Nanobody design against ribosomal protein bS6

The surface covered by this nanobody is a stretch of β-sheet on the small ribosomal subunit protein bS6 from Cyanophyceae, together with a neighbouring loop. It mixes aliphatic and aromatic side chains with charged ones. All structures and outcomes here come from computer prediction, and none has been measured.

Target sequence: MSHSYELVYILRPDLTEEQVQQVVNKYRDLLIEQKAEDVQIKIWGKRRLAYPIAKHQDGTYVQVNYTGDGTQVAPVERAMRLSDEVIRYLTIKLEEKKSAAKASESAQADKAEV

Starting nanobody: QGQLVESGGGLVQPGGSLRLSCADAGSFYDTDIIAWYRQAPGKERELVARILFGDDTYYADFVKGRFTISRDNAKSTLYLQMNSLKPEDTAMYYCARIPLGRGGPLTYWGQGTRVTVSA

Modelled complex:
């Protein structure tokens, strides 16, 4: 059974743009290794945290949407928990995907912005 | 922290419209995820729509263009405009707030507002 997932994570604010891209690529590759499909990544940039984390007032926000069966969540979050770069992460389970033909069309339409 | 209070539910005929509101005693932050969920009798709670980072919207597949999530920052209020309602939309509707940037799993839920769609 596959679902759409949304992973939002926050990186330390003191990383360079190159370092941010390297971290983003690392977790993209891990998702693909864990058999995630349709991985879409948006880097939102540095934003004020709703609340400080470990004395940081800001963080670099990254949004990742992917399709998977849920087996991706634990290993990706474990890697983030162990990292020096990721200060916060959250995975949201969005919706169940149906058969490949229907799910493919519906998923694209549902991910479009209004 | 702030309290989420839903309103606007009720009994409506199929094809009708309702506008749900969710008031928060505090302010919504641009770094929060704010959302509407629903739970029909005997079913698990499911995401209806969410706003990410104050602007990026997502709708579940079953919405099919019938619902619109929006917010009014001046009133600290989240809305769900529901049009072309179907009996399958009958459920308790909940407002949710997920502030990113905090430690721990902090989802704040309202008490819900009931929507009944019946012929």

Residues are numbered sequentially along each chain, with no antibody numbering scheme. Each candidate makes substitutions in the incumbent, the best nanobody so far.

Candidate 1 is Arg50→Asn in CDR2, where the arginine forms a salt bridge with target Glu6. It ranks far lower than the start. The model cannot place this binder reliably. Losing the charge pair is a likely cause, since asparagine is short and neutral.

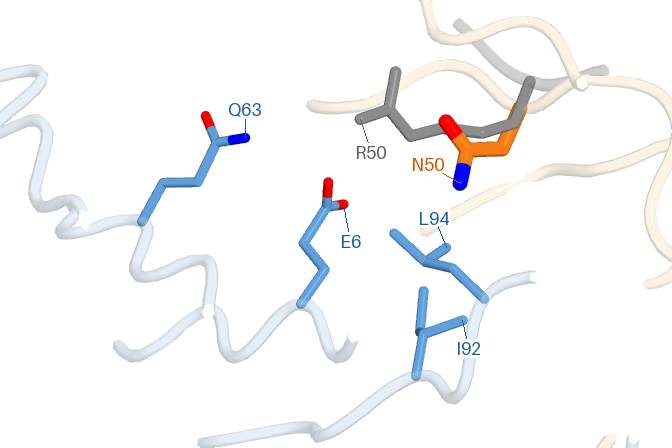
Arg50→Asn, with the old side chain gray, the new one orange, and target Glu6, Gln63, Ile92 and Leu94 blue. Only one of the repeated predictions is pictured each time, with dashes for its possible hydrogen bonds; the discussion ignores those that don't recur across predictions.

Candidate 2 is Phe53→Asn + Arg102→Lys. Phe53 in CDR2 lies against target Val8, Trp44 and Tyr61, and Arg102 in CDR3 against target Tyr51. The pair is predicted to weaken binding. Again no dependable pose emerges. Removing a ring from a hydrophobic patch may be responsible, but neither substitution is isolated.

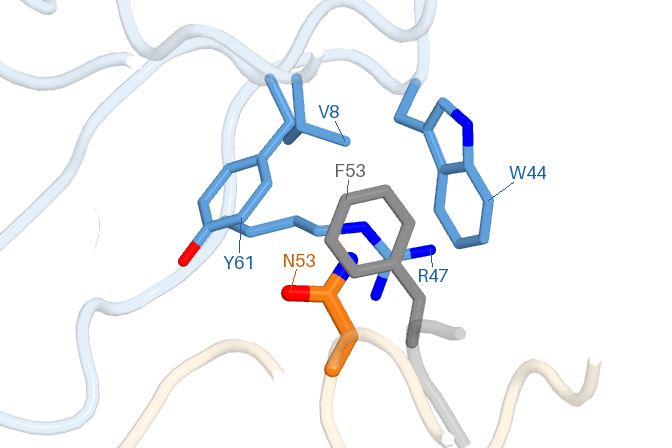
Phe53→Asn with target Val8, Trp44, Arg47 and Tyr61.

Candidate 3, Gly103→Ser, changes a CDR3 residue with no persistent target contact. Its rank is about the same, and the start remains the incumbent. The pose moves, but serine also finds no steady partner.

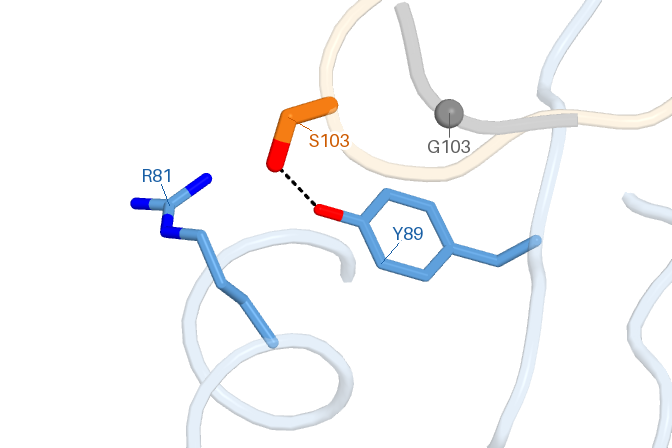
Gly103→Ser, with the old binder overlaid on the new pose, near target Arg81 and Tyr89.

Candidate 4 is Ile98→Phe, at a CDR3 position resting on target Leu90. By the model, it is more likely to bind, and it becomes the incumbent. Phe98 still meets Leu90, but the pose shifts. Binder Gly101 gains backbone-to-backbone hydrogen bonds with target Ala50 and Tyr51, and binder Leu106 reaches target Arg88. Binder Thr31 loses its hydrogen bond to target Ala50, and binder Leu100 leaves target Tyr61. The larger ring probably helps by reseating CDR3.

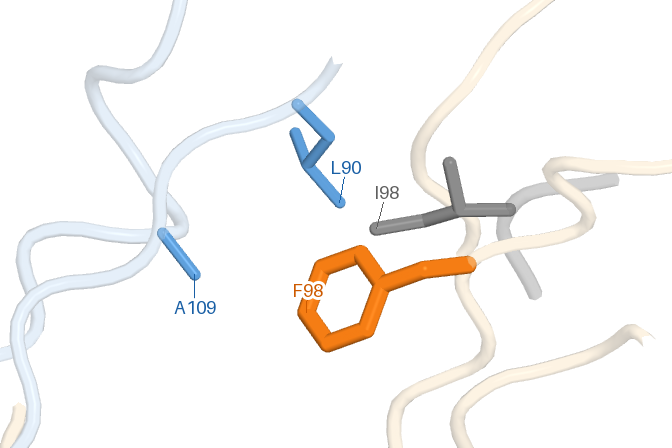
Ile98→Phe with target Leu90 and Ala109.

Candidate 5 is Leu52→Phe + Phe53→Met in CDR2. Leu52 touches target Trp44 and Gln63, while Phe53 covers target Val8, Trp44 and Tyr61. The candidate ranks higher, so both substitutions carry forward with Phe98. In an adjusted pose, Phe52 keeps the leucine's partners and takes over Val8, while Met53 holds Trp44 and Tyr61. A ring beside a flexible side chain may fit this patch better, though the gain belongs to the pair.

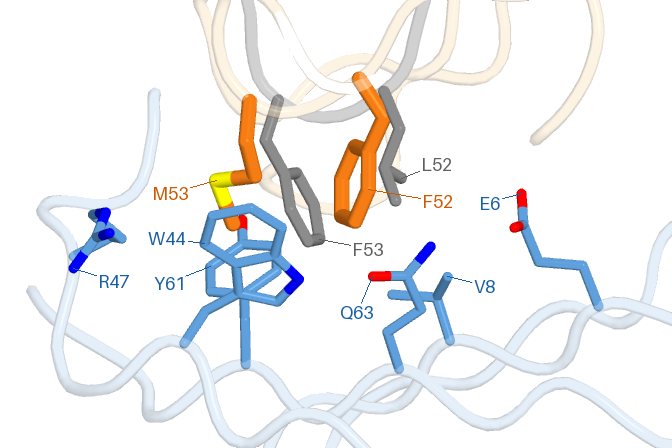
Leu52→Phe + Phe53→Met with target Val8, Trp44, Tyr61 and Gln63.

Candidate 6 is Thr31→Asp + Ile34→Leu in CDR1. Thr31 sits against target Arg47 and Tyr61, and Ile34 has no lasting target contact. Predicted binding weakens. Asp31 touches and hydrogen-bonds to Tyr61 but leaves Arg47 to binder Met53, and Leu34 stays uninvolved. The backbone bond from binder Gly101 to target Ala50 disappears, which may contribute.

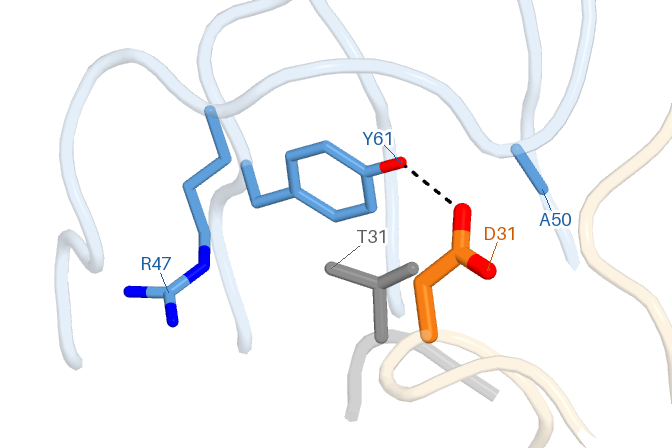
Thr31→Asp with target Arg47, Ala50 and Tyr61.

Candidate 7 is Arg50→Tyr + Phe98→Leu. Arg50 pairs with target Glu6, and Phe98 now covers target Leu90 and Ile92. The model finds this design far less likely to bind. Tyr50 hydrogen-bonds to Glu6 and touches target Ile92 and Leu94, while Leu98 keeps the ring's partners. The pose shifts, losing backbone bonds from CDR3 to target Ala50 and Arg88. A neutral hydrogen bond may be a poor replacement for the salt bridge, although Leu98 could share the blame.

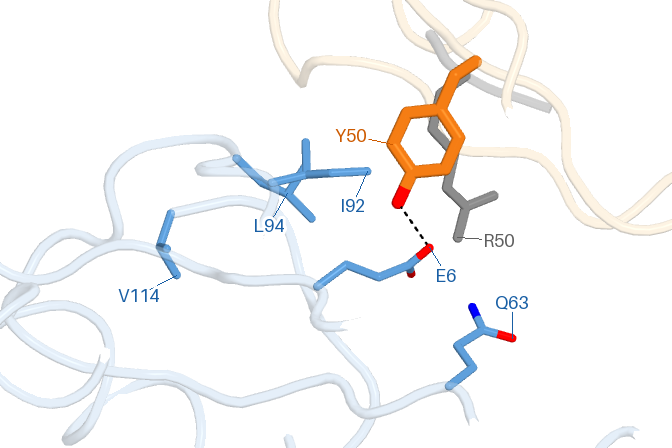
Arg50→Tyr with target Glu6, Gln63, Ile92 and Leu94.

Candidate 8 is Thr31→Asp alone, replacing the threonine on target Arg47 and Tyr61. It ranks lower, so aspartate is costly even without Leu34. Asp31 again bonds to Tyr61 and gives up Arg47, while binder Gly101 and Gly104 lose their bonds to target Ala50 and Arg88, respectively. Partly burying a carboxylate may cost more than its hydrogen bond returns.

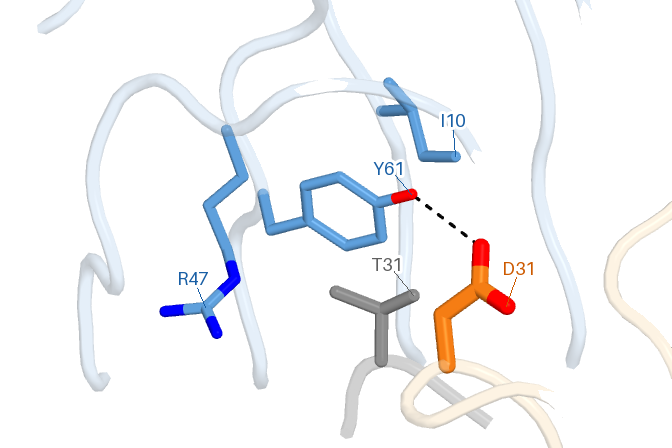
Thr31→Asp with target Ile10, Arg47 and Tyr61.

Candidate 9, Pro99→Ala, replaces a CDR3 proline that grazes target Arg88. Predicted binding changes little, and the incumbent stays. Ala99 has no steady partner. In the shifted pose, binder Leu100 gains packing with target Ile10, Arg88 and Tyr89, perhaps offsetting backbone bonds lost by binder Leu100 and Gly101.

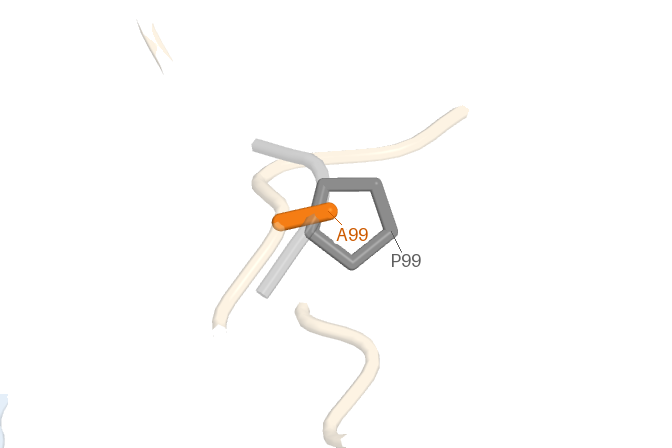
Pro99→Ala, with no target residue near enough to draw.

Candidate 10 is Gly103→Arg, where the glycine now brushes target Ile53 and Arg88. It ranks about level and is not kept. Binder Leu100 picks up target Ile10 and Tyr61, but the arginine makes no stable contact, which may be why its charge matters little.

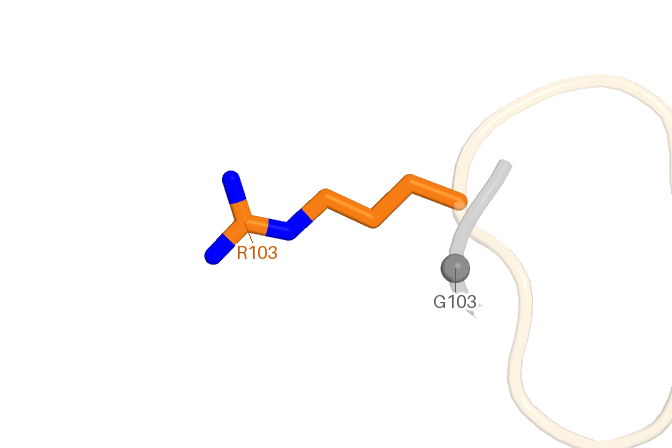
Gly103→Arg, with the old binder overlaid on the new pose and no target residue in range.

Candidate 11 is Thr31→Asp + Tyr58→Arg. Thr31 touches target Arg47 and Tyr61. Tyr58 in CDR2 lies along target Leu94 and Glu95 and hydrogen-bonds to the latter. The combination is predicted to weaken binding. Arg58 keeps Leu94 and forms a salt bridge with Glu95, Asp31 bonds to Tyr61, and binder Phe52 loses target Gln63 as the pose moves. The new charge pair apparently cannot rescue the aspartate.

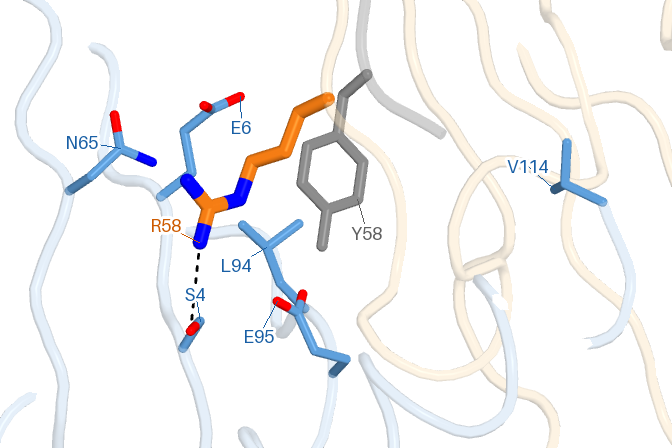
Tyr58→Arg with target Ser4, Glu6, Leu94 and Glu95.

Candidate 12 applies Arg50→Asn to the current incumbent, where Arg50 still pairs with target Glu6. It ranks far lower. The binder shifts, and Asn50 only skims target Glu6 and Leu94. Together with the tyrosine variant, this suggests that the position needs both reach and positive charge.

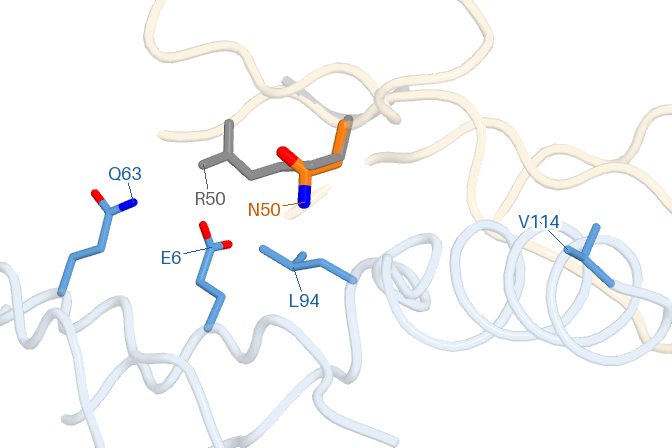
Arg50→Asn with target Glu6, Gln63 and Leu94.

Candidate 13 is Met53→Phe + Tyr58→Arg. Met53 contacts target Trp44 and Tyr61, and Tyr58 contacts target Leu94 and Glu95. By the model, binding is far less likely. Phe53 keeps the methionine's partners and adds target Arg47, which binder Thr31 loses. Arg58 retains Leu94 but forms no salt bridge here. Crowding between rings at binder positions 52 and 53, the lost Glu95 contact, or both could explain the drop.

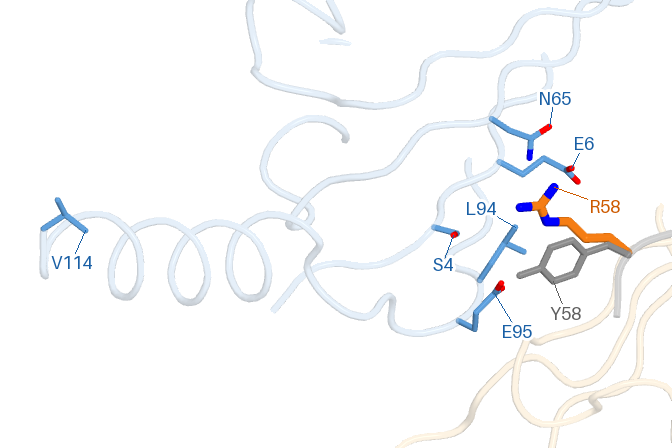
Tyr58→Arg with target Glu6, Asn65, Leu94 and Glu95.

Candidate 14, Tyr29→Ala, removes a CDR1 ring that leans on target Ala50. The rank hardly moves, and Tyr29 stays. Ala29 scarcely reaches Ala50, but binder Thr31 gains a hydrogen bond to target Tyr61, and binder Leu100 gains packing with target Ile10 and Arg88. The ring seems dispensable.

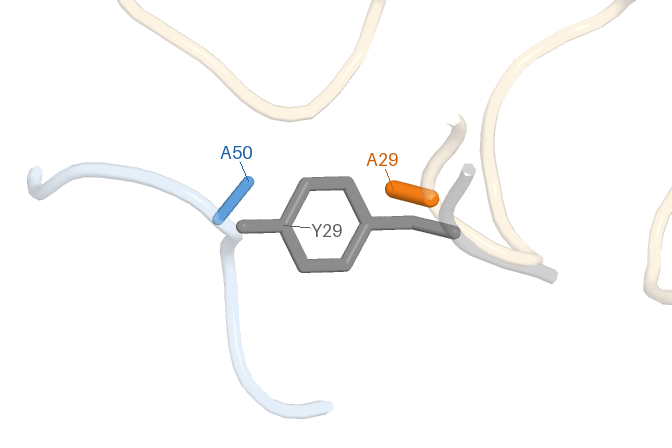
Tyr29→Ala with target Ala50.

Candidate 15 is Tyr59→Phe, at a CDR2 position in marginal contact with target Glu95. The model rates it about as likely to bind, so the incumbent stands. Phe59 has no consistent target partner, and the hydroxyl appears to contribute little.

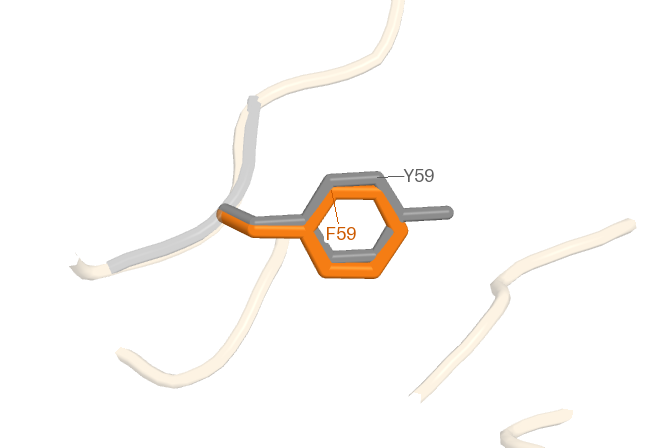
Tyr59→Phe, with the old binder overlaid on the new pose and no target residue close enough to show.

Candidate 16 is Thr31→Asp + Arg102→Lys. Thr31 meets target Arg47 and Tyr61, while Arg102 rests on target Tyr51 and bonds through its backbone to target Arg88. The pair ranks lower. Lys102 keeps Tyr51 but loses the Arg88 bond, Asp31 bonds to Tyr61, and binder Gly101 again loses target Ala50. Aspartate alone could account for the decline, leaving the lysine's effect unclear.

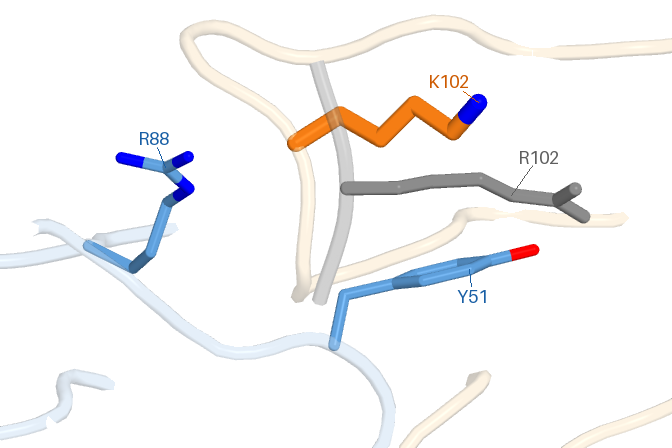
Arg102→Lys, with the old binder overlaid on the new pose, beside target Tyr51 and Arg88.

Candidate 17 is Gly103→Gln, at the glycine that lightly touches target Ile53 and Arg88. Predicted binding is essentially unchanged, and glycine is retained. Gln103 settles against Ile53, a contact that is probably too peripheral to matter.

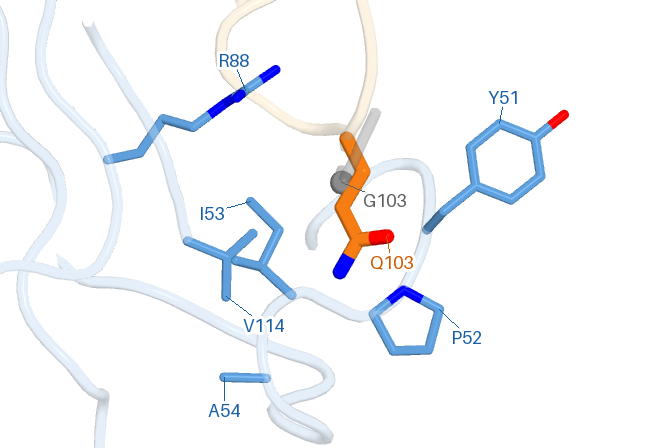
Gly103→Gln with target Tyr51, Pro52, Ile53 and Arg88.

The best design is candidate 5, carrying Leu52→Phe + Phe53→Met + Ile98→Phe. It ranks far higher than the start, and its interface is predicted with moderate confidence.

Final nanobody: QGQLVESGGGLVQPGGSLRLSCADAGSFYDTDIIAWYRQAPGKERELVARIFMGDDTYYADFVKGRFTISRDNAKSTLYLQMNSLKPEDTAMYYCARFPLGRGGPLTYWGQGTRVTVSA

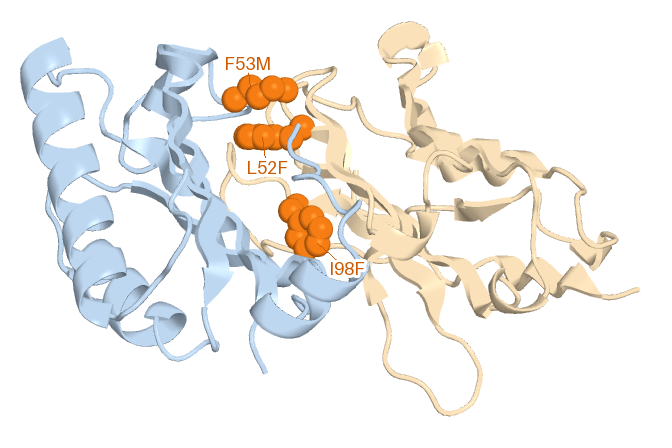
The final complex, with the target pale blue, the binder pale orange, and the side chains of Leu52→Phe + Phe53→Met + Ile98→Phe as orange spheres.

The predictions favor a binder that covers this sheet with hydrophobic side chains and offers a long, positive one to target Glu6, as Arg50 does. They prefer Phe52 together with Met53 over target Val8, Trp44 and Tyr61, and Phe98 over target Leu90 and Ile92, with the CDR3 backbone bonding to target Ala50 and Arg88. Neutral threonine is preferred to aspartate at binder position 31. Tyrosine is the safer choice at binder position 58, facing target Leu94 and Glu95, although arginine appears there only in combinations. Binder positions 29, 59, 99 and 103 tolerate the substitutions tried without benefiting from them.

The predictions argue most clearly against removing the charge at binder position 50 or placing aspartate at 31, and more tentatively against a small polar residue at 53 or adjacent rings at 52 and 53. An added hydrogen bond or salt bridge does not by itself ensure stronger predicted binding on this surface.